Q: What chemical problem does this site on glutaredoxin from Rhodospirillales pose?

A: A binder must cover greasy side chains while satisfying the polar groups and exposed backbone among them, across helices, strands and loops. All structures and binding effects here are computed and await experimental testing.

Q: Take these sequences, each numbered sequentially rather than by an antibody scheme.

Target: MKVEIYTKETCMFCHKAKAWFAEHNIPYEEKDVGTTAAFSAMQERVPGAKTVPQILIDGHVIGGWDNLSAYAEPILKKLRTAYPA

Starting nanobody, the initial parent: DVQLVESGGGLVQAGGSLGLSCAASGTDVRYFIAGWYRQAPGKQREMVATSLNSFVERYADSAKGRFTISRDNAKNTVYLQMNSLKPEDTAVYYCNYRSHYGGSPGESYWGQGTQVTVSS

Predicted starting complex, target first:
Amino acid sequence: MKVEIYTKETCMFCHKAKAWFAEHNIPYEEKDVGTTAAFSAMQERVPGAKTVPQILIDGHVIGGWDNLSAYAEPILKKLRTAYPA
Amino acid sequence: DVQLVESGGGLVQAGGSLGLSCAASGTDVRYFIAGWYRQAPGKQREMVATSLNSFVERYADSAKGRFTISRDNAKNTVYLQMNSLKPEDTAVYYCNYRSHYGGSPGESYWGQGTQVTVSS
């Protein structure tokens, strides 16, 4: 089960998302979108995205911090099948 | 343009079951958070179940264990299976599609609703 997070250097909600995964001992791959090319690559995977963070789990689009926090319980339940507490 | 059409509502006895469908046209369900909401007379519209994607779903406490949201991406349709229905479940049920990103107000769509009536 693979967690990917698109981020920028100065992004409060990116920090919140990374902290949430770290707090729960879930590994993630961080993908910086500091260049136009990198941002466009994010938009190919998450059509219509205009902001960071953008979170994917096994290629499924979660979205940003608001969606991660609103769906935290069911997301964590899925992640615990691969990453036991 | 985008249209959502709910179906499957009706009159059912307490303890019974109903399956609701929300067929979409003019868009692709995979790009949206899909949800079922309901509104009883004199109450505010409330979330019943939402599907973030085919992987993650969320339920209101009143729906847990009784209702199941699901998707058929090939049919561009979202479902709500309602079991063990109670008179308190009587409401107009609406489907909703909204953007995963939250930043695009034009990416939120509602159906016209379907009436569910549960008699004792």

What does mutating binder Ile33 to Asn do?

A: Ile33, in CDR1, grazes target Asn67 and Tyr71. The modelled interface is essentially unchanged, and the parent stays. Asn33 brushes only Asn67, suggesting little depended on the Tyr71 contact.

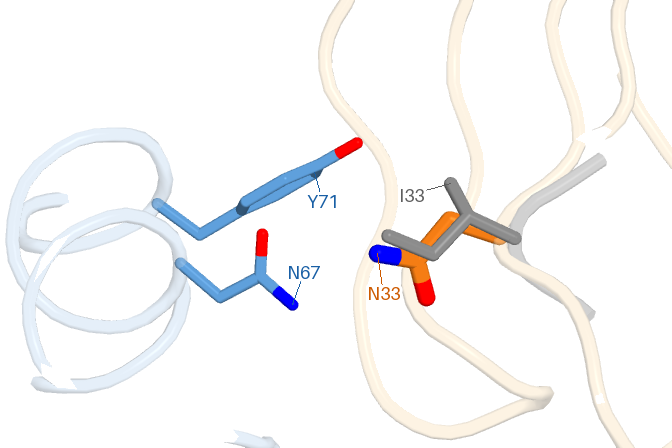
Ile33 to Asn near target Asn67 and Tyr71, with old side chains gray, new ones orange and target residues blue. Only one of the repeated predictions is pictured each time, with dashes for its possible hydrogen bonds; only those that persist from model to model count as bonds in the text.

Q: What about Leu52 to Phe with Phe55 to Leu?

A: In CDR2, Leu52 rests against target Ile62, Asn67 and Tyr71. Phe55 lies against target Met1, Ile57, His60 and Lys78, its backbone hydrogen-bonding to Lys78. The calculation strongly disfavors the pair. No reliable pose emerges; both remain hydrophobic, so shape may matter.

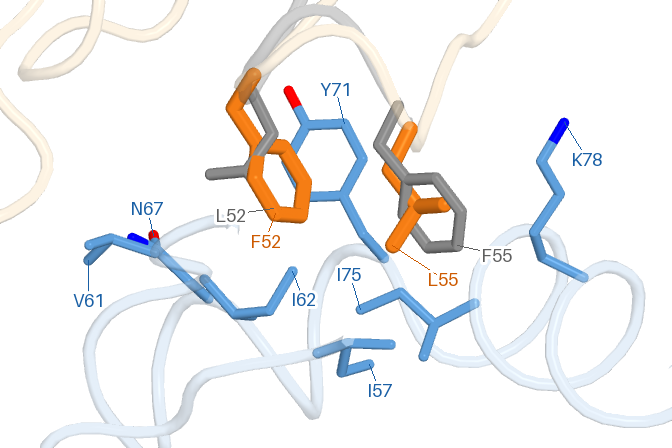
Leu52 to Phe and Phe55 to Leu, around target Ile57, Ile62 and Tyr71.

Q: Ile33 to Gln with Thr50 to Trp?

A: Ile33 is marginal, while Thr50, in CDR2, hydrogen-bonds to target Tyr71. The modelled interface deteriorates sharply. Trp50 keeps that bond and Gln33 the light contacts, but binder Phe55 loses its bond to target Lys78. Perhaps the bulky indole displaces the loop.

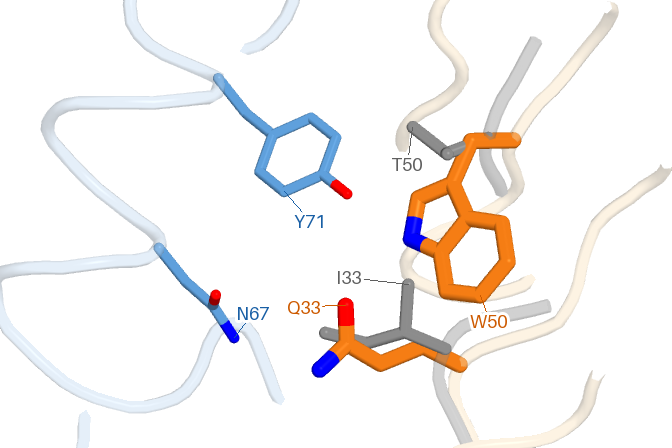
Ile33 to Gln and Thr50 to Trp, beside target Asn67 and Tyr71.

Q: Phe55 to Arg?

A: This removes the ring lying against target Met1, Ile57, His60 and Lys78, and is heavily disfavored by the calculation. The binder finds no dependable pose. A positive charge probably suits neither the greasy patch nor the neighboring lysine.

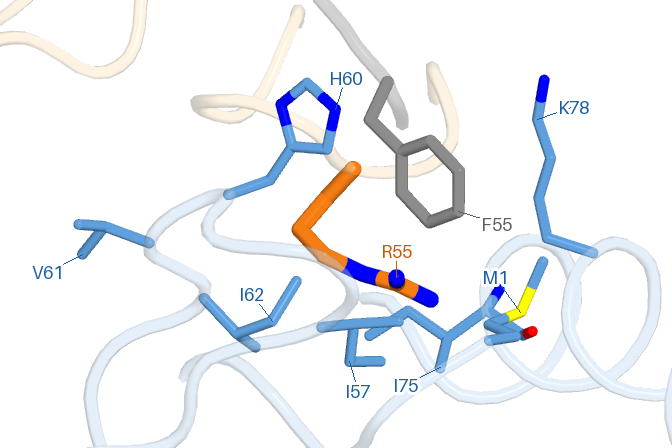
Phe55 to Arg, overlaid on the parent's pose, near target Ile57, His60 and Lys78.

Q: Tyr31 to His with Arg98 to Leu?

A: Tyr31, in CDR1, leans on target Pro47; Arg98, in CDR3, skims target Asn67. The modelled interface holds about level, so the parent stays. Neither replacement makes steady contact, suggesting both old contacts are dispensable here.

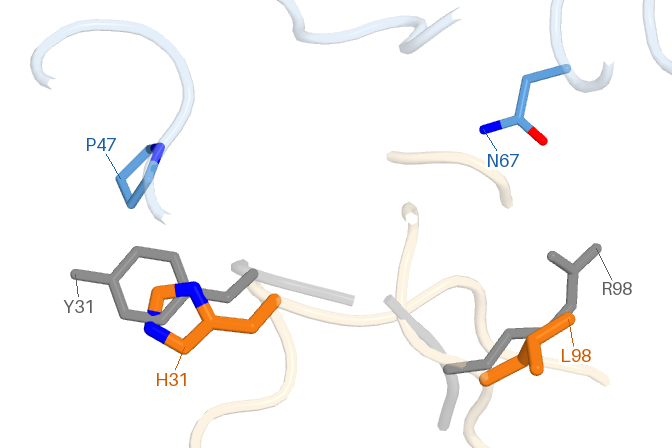
Tyr31 to His and Arg98 to Leu, with target Pro47 and Asn67.

Q: Ile33 to Thr with Leu52 to Pro?

A: Both border target Asn67 and Tyr71, and Leu52 also reaches Ile62. The calculation disfavors this candidate by a wide margin. Both replacements press on Tyr71 alone, and binder His100 loses its backbone bond to Asn67. Proline may be too short and rigid.

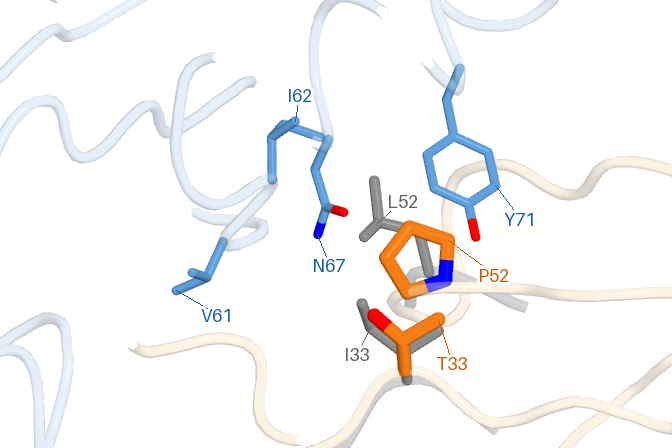
Ile33 to Thr and Leu52 to Pro, near target Ile62, Asn67 and Tyr71.

Q: Leu52 to Tyr with Tyr101 to Leu?

A: Leu52 sits between target Ile62 and Tyr71. Tyr101, in CDR3, covers the target loop from Val46 to Ala49 and hydrogen-bonds to Pro47's backbone. The modelled interface deteriorates severely. With no trustworthy pose, crowding at 52 is only a guess.

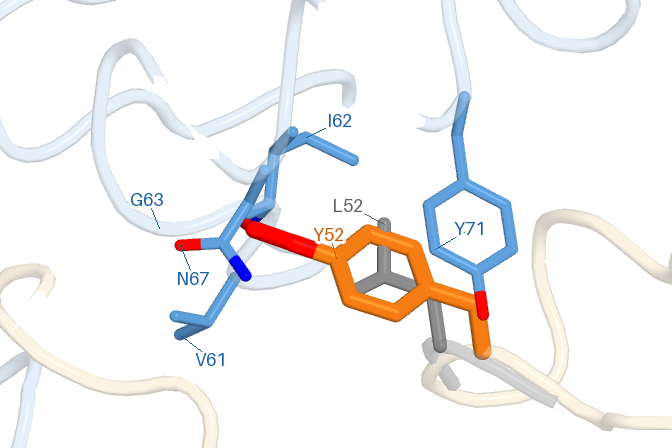
Leu52 to Tyr, among target Ile62, Asn67 and Tyr71.

Q: Arg58 to Lys with Tyr101 to Ser?

A: Arg58, in CDR2, hydrogen-bonds to target Ala70's backbone and lies along Tyr71; Tyr101 covers the target loop around Pro47. The modelled interface improves, making this the parent. Lys58 preserves both interactions, while Ser101 merely grazes target Gly48. The contacts don't explain the gain.

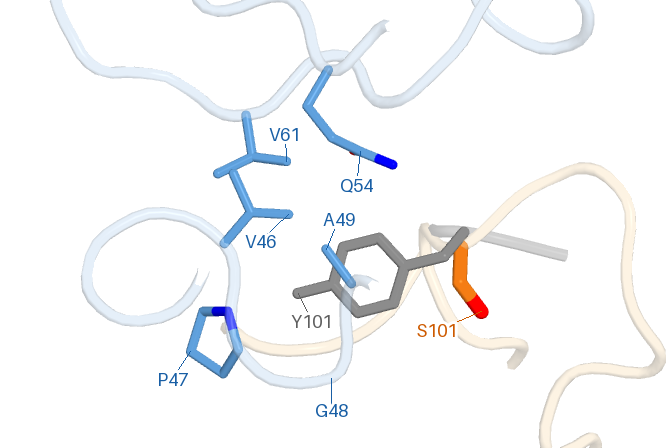
Tyr101 to Ser, beside target Val46, Pro47, Gly48 and Ala49.

Q: Lys58 to Trp?

A: Lys58 engages target Ala70 and Tyr71. The mutation is strongly disfavored by the calculation. Trp58 meets target Pro74 instead, and binder Thr50 and Val56 lose hold of Tyr71. A slender, flexible hydrogen-bond donor seems to fit better.

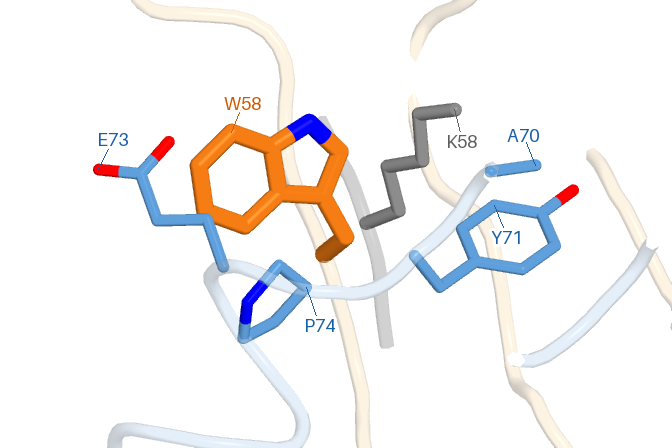
Lys58 to Trp, near target Ala70, Tyr71 and Pro74.

Q: Leu52 to Ala?

A: This trims the side chain touching target Ile62, Asn67 and Tyr71. A steep deterioration of the modelled interface follows, with no credible pose. Alanine probably leaves a gap; alongside the earlier variants, that suggests leucine's particular shape matters.

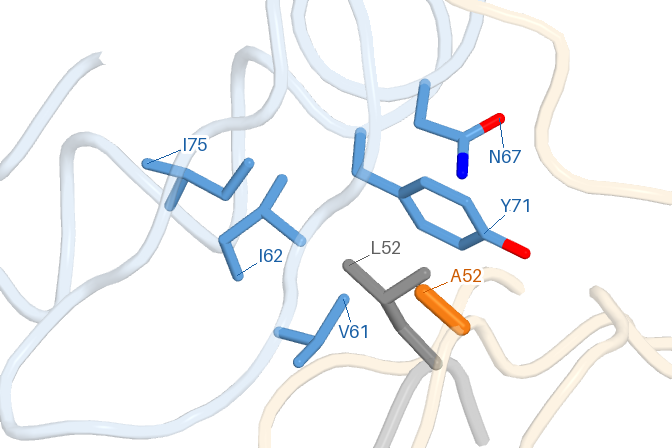
Leu52 to Ala, among target Ile62, Asn67 and Tyr71.

Q: Ser54 to Asp with His100 to Lys?

A: Ser54, in CDR2, brushes target His60. His100, in CDR3, contacts target Val61 and bonds through its backbone to Asn67. The calculation favors the pair, which becomes the parent. Asp54 stays peripheral, while Lys100 hydrogen-bonds to Val61's backbone. Binder Ser101 and Gly102 gain backbone bonds to target Asn67 and Lys50, so CDR3 may be better seated, though neither mutation is isolated.

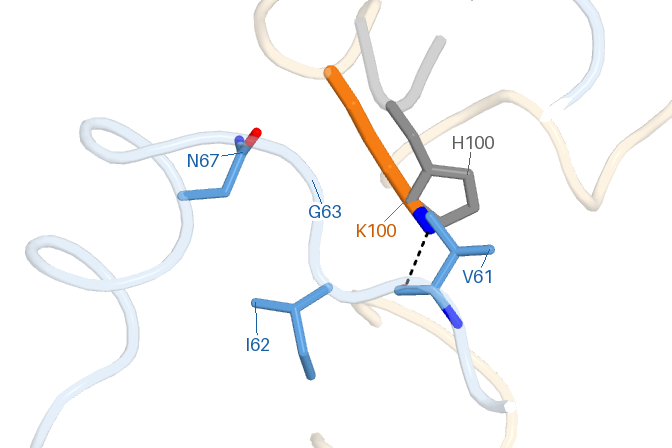
His100 to Lys, beside target Val61, Ile62, Gly63 and Asn67.

Q: Gly103 to Ser?

A: Gly103, in CDR3, lightly touches target Gly48 and Lys50. The modelled interface deteriorates. Ser103 skims target Thr51, and the new backbone bonds from binder Ser101 and Gly102 disappear. Serine may disturb the loop while burying little in return.

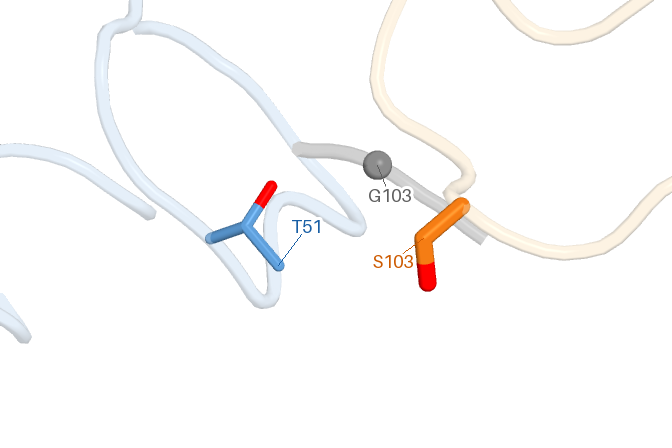
Gly103 to Ser near target Thr51, with the parent overlaid on the new pose.

Q: Phe55 to Asp with Lys100 to Phe?

A: Phe55 fills the patch around target Met1 and Ile57; Lys100 bonds to target Val61. Together the mutations are sharply disfavored by the calculation. Asp55 hydrogen-bonds to target His60 but abandons Met1 and Ile57. Phe100 lies on target Val61 and Gly63 without lysine's bond. Either loss could be responsible.

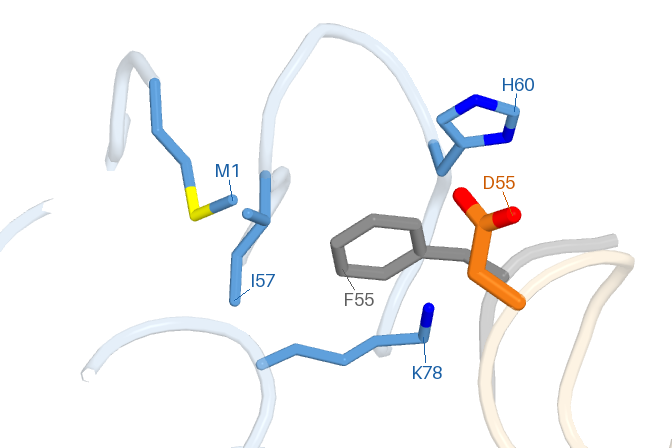
Phe55 to Asp, with target Met1, Ile57, His60 and Lys78.

Q: Tyr31 to Val with Val56 to Gln?

A: Tyr31 touches target Pro47, and Val56, in CDR2, nestles against target Tyr71, Pro74 and Ile75. The modelled interface deteriorates greatly. Val31 retains Pro47, but Gln56 loses Tyr71, the pose shifts, and binder Phe55 leaves target Met1 and Ile57. A longer, polar side chain plausibly misfits this hydrophobic spot.

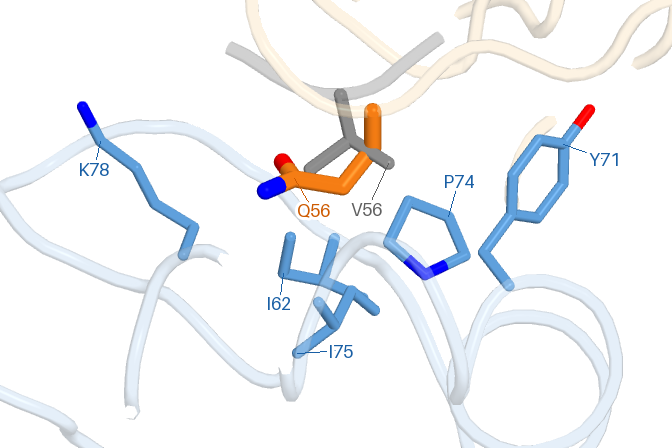
Val56 to Gln, against target Tyr71, Pro74 and Ile75.

Q: Ile33 to Phe?

A: In this parent, Ile33 rests on target Tyr71. The calculation strongly disfavors the mutation. Phe33 contacts target Asn67 instead, the binder shifts, and its Ser101 and Gly102 lose their backbone bonds. Since Asn was tolerated earlier, bulk is the likely trouble.

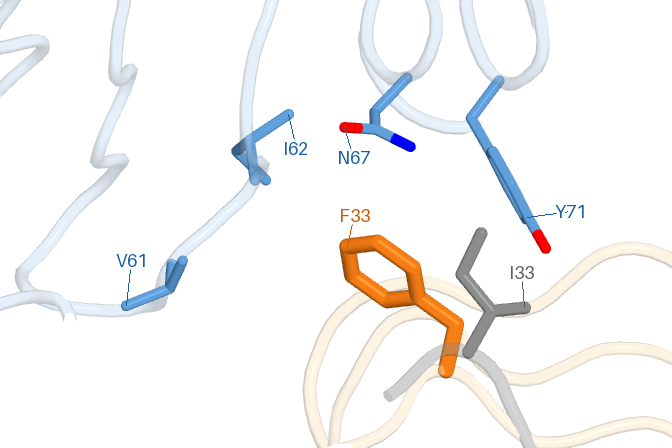
Ile33 to Phe, near target Asn67 and Tyr71.

Q: Gly103 to Phe?

A: Gly103 offers target Gly48 and Lys50 only glancing contact. Here the modelled interface improves, giving a new parent. Phe103 spreads across target Val46, Gly48, Ala49 and Val61. Unlike serine, the ring probably buries enough nonpolar surface to repay the loss of glycine's flexibility.

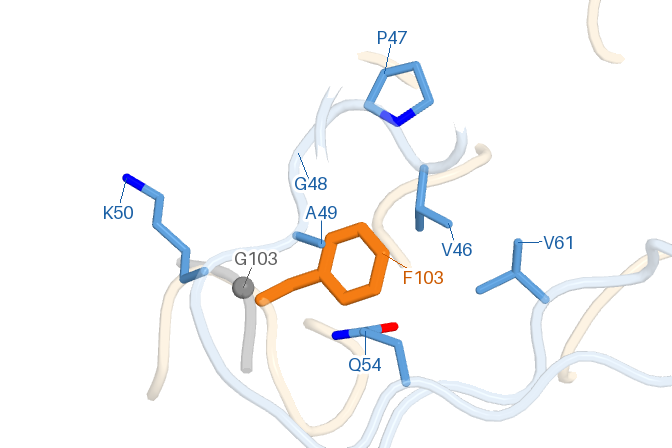
Gly103 to Phe, over target Val46, Gly48, Ala49 and Val61.

Q: Phe32 to Leu with Asp54 to Leu?

A: Phe32, in CDR1, has no steady target contact; Asp54 by now hydrogen-bonds to target His60. The candidate is favored by the calculation and carried forward. Leu32 also makes no steady contact, and Leu54 only grazes His60. Binder Tyr31 gains target Val61, and binder Lys100 gains Ile62 and Gly63, so the benefit may be indirect.

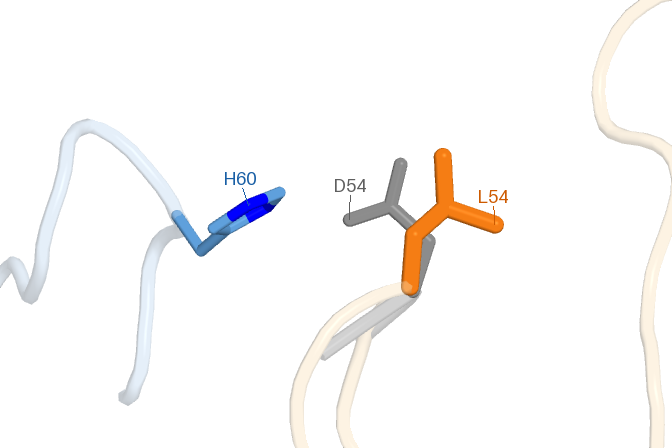
Asp54 to Leu, beside target His60.

Q: Which design is best overall?

A: That last candidate, whose modelled interface improves greatly on the start. It carries Phe32 to Leu, Ser54 to Leu, Arg58 to Lys, His100 to Lys, Tyr101 to Ser and Gly103 to Phe.

Its sequence: DVQLVESGGGLVQAGGSLGLSCAASGTDVRYLIAGWYRQAPGKQREMVATSLNLFVEKYADSAKGRFTISRDNAKNTVYLQMNSLKPEDTAVYYCNYRSKSGFSPGESYWGQGTQVTVSS

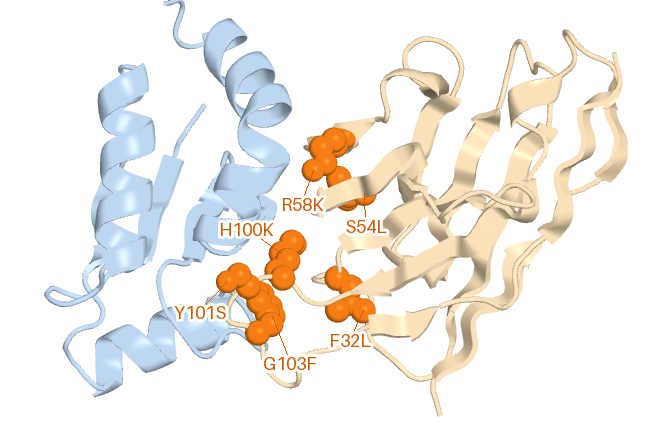
The final complex, target pale blue and binder pale orange, with side chains differing from the start as orange spheres.

Q: What does this target want from a binder?

A: The predictions favor a closely fitted hydrophobic CDR2: Leu52 against target Ile62 and Tyr71, aromatic Phe55 against Met1, Ile57, His60 and Lys78, and compact Val56 against Tyr71, Pro74 and Ile75. Around these, binder Thr50, Asn53 and a slender Lys58 hydrogen-bond to target Tyr71, Val61 and Ala70, respectively.

In CDR3, they favor an aromatic ring at 103 over the target's Val46 to Ala49 loop. Lys100 and a small Ser101, each introduced with another mutation, accompany a network of backbone hydrogen bonds.

Single mutations argue against shrinking binder position 52, arginine at 55, bulky rings at 33 or 58, and serine at 103. Paired mutations cast less certain doubt on Trp50, rings or proline at 52, Leu or Asp at 55, and Gln56.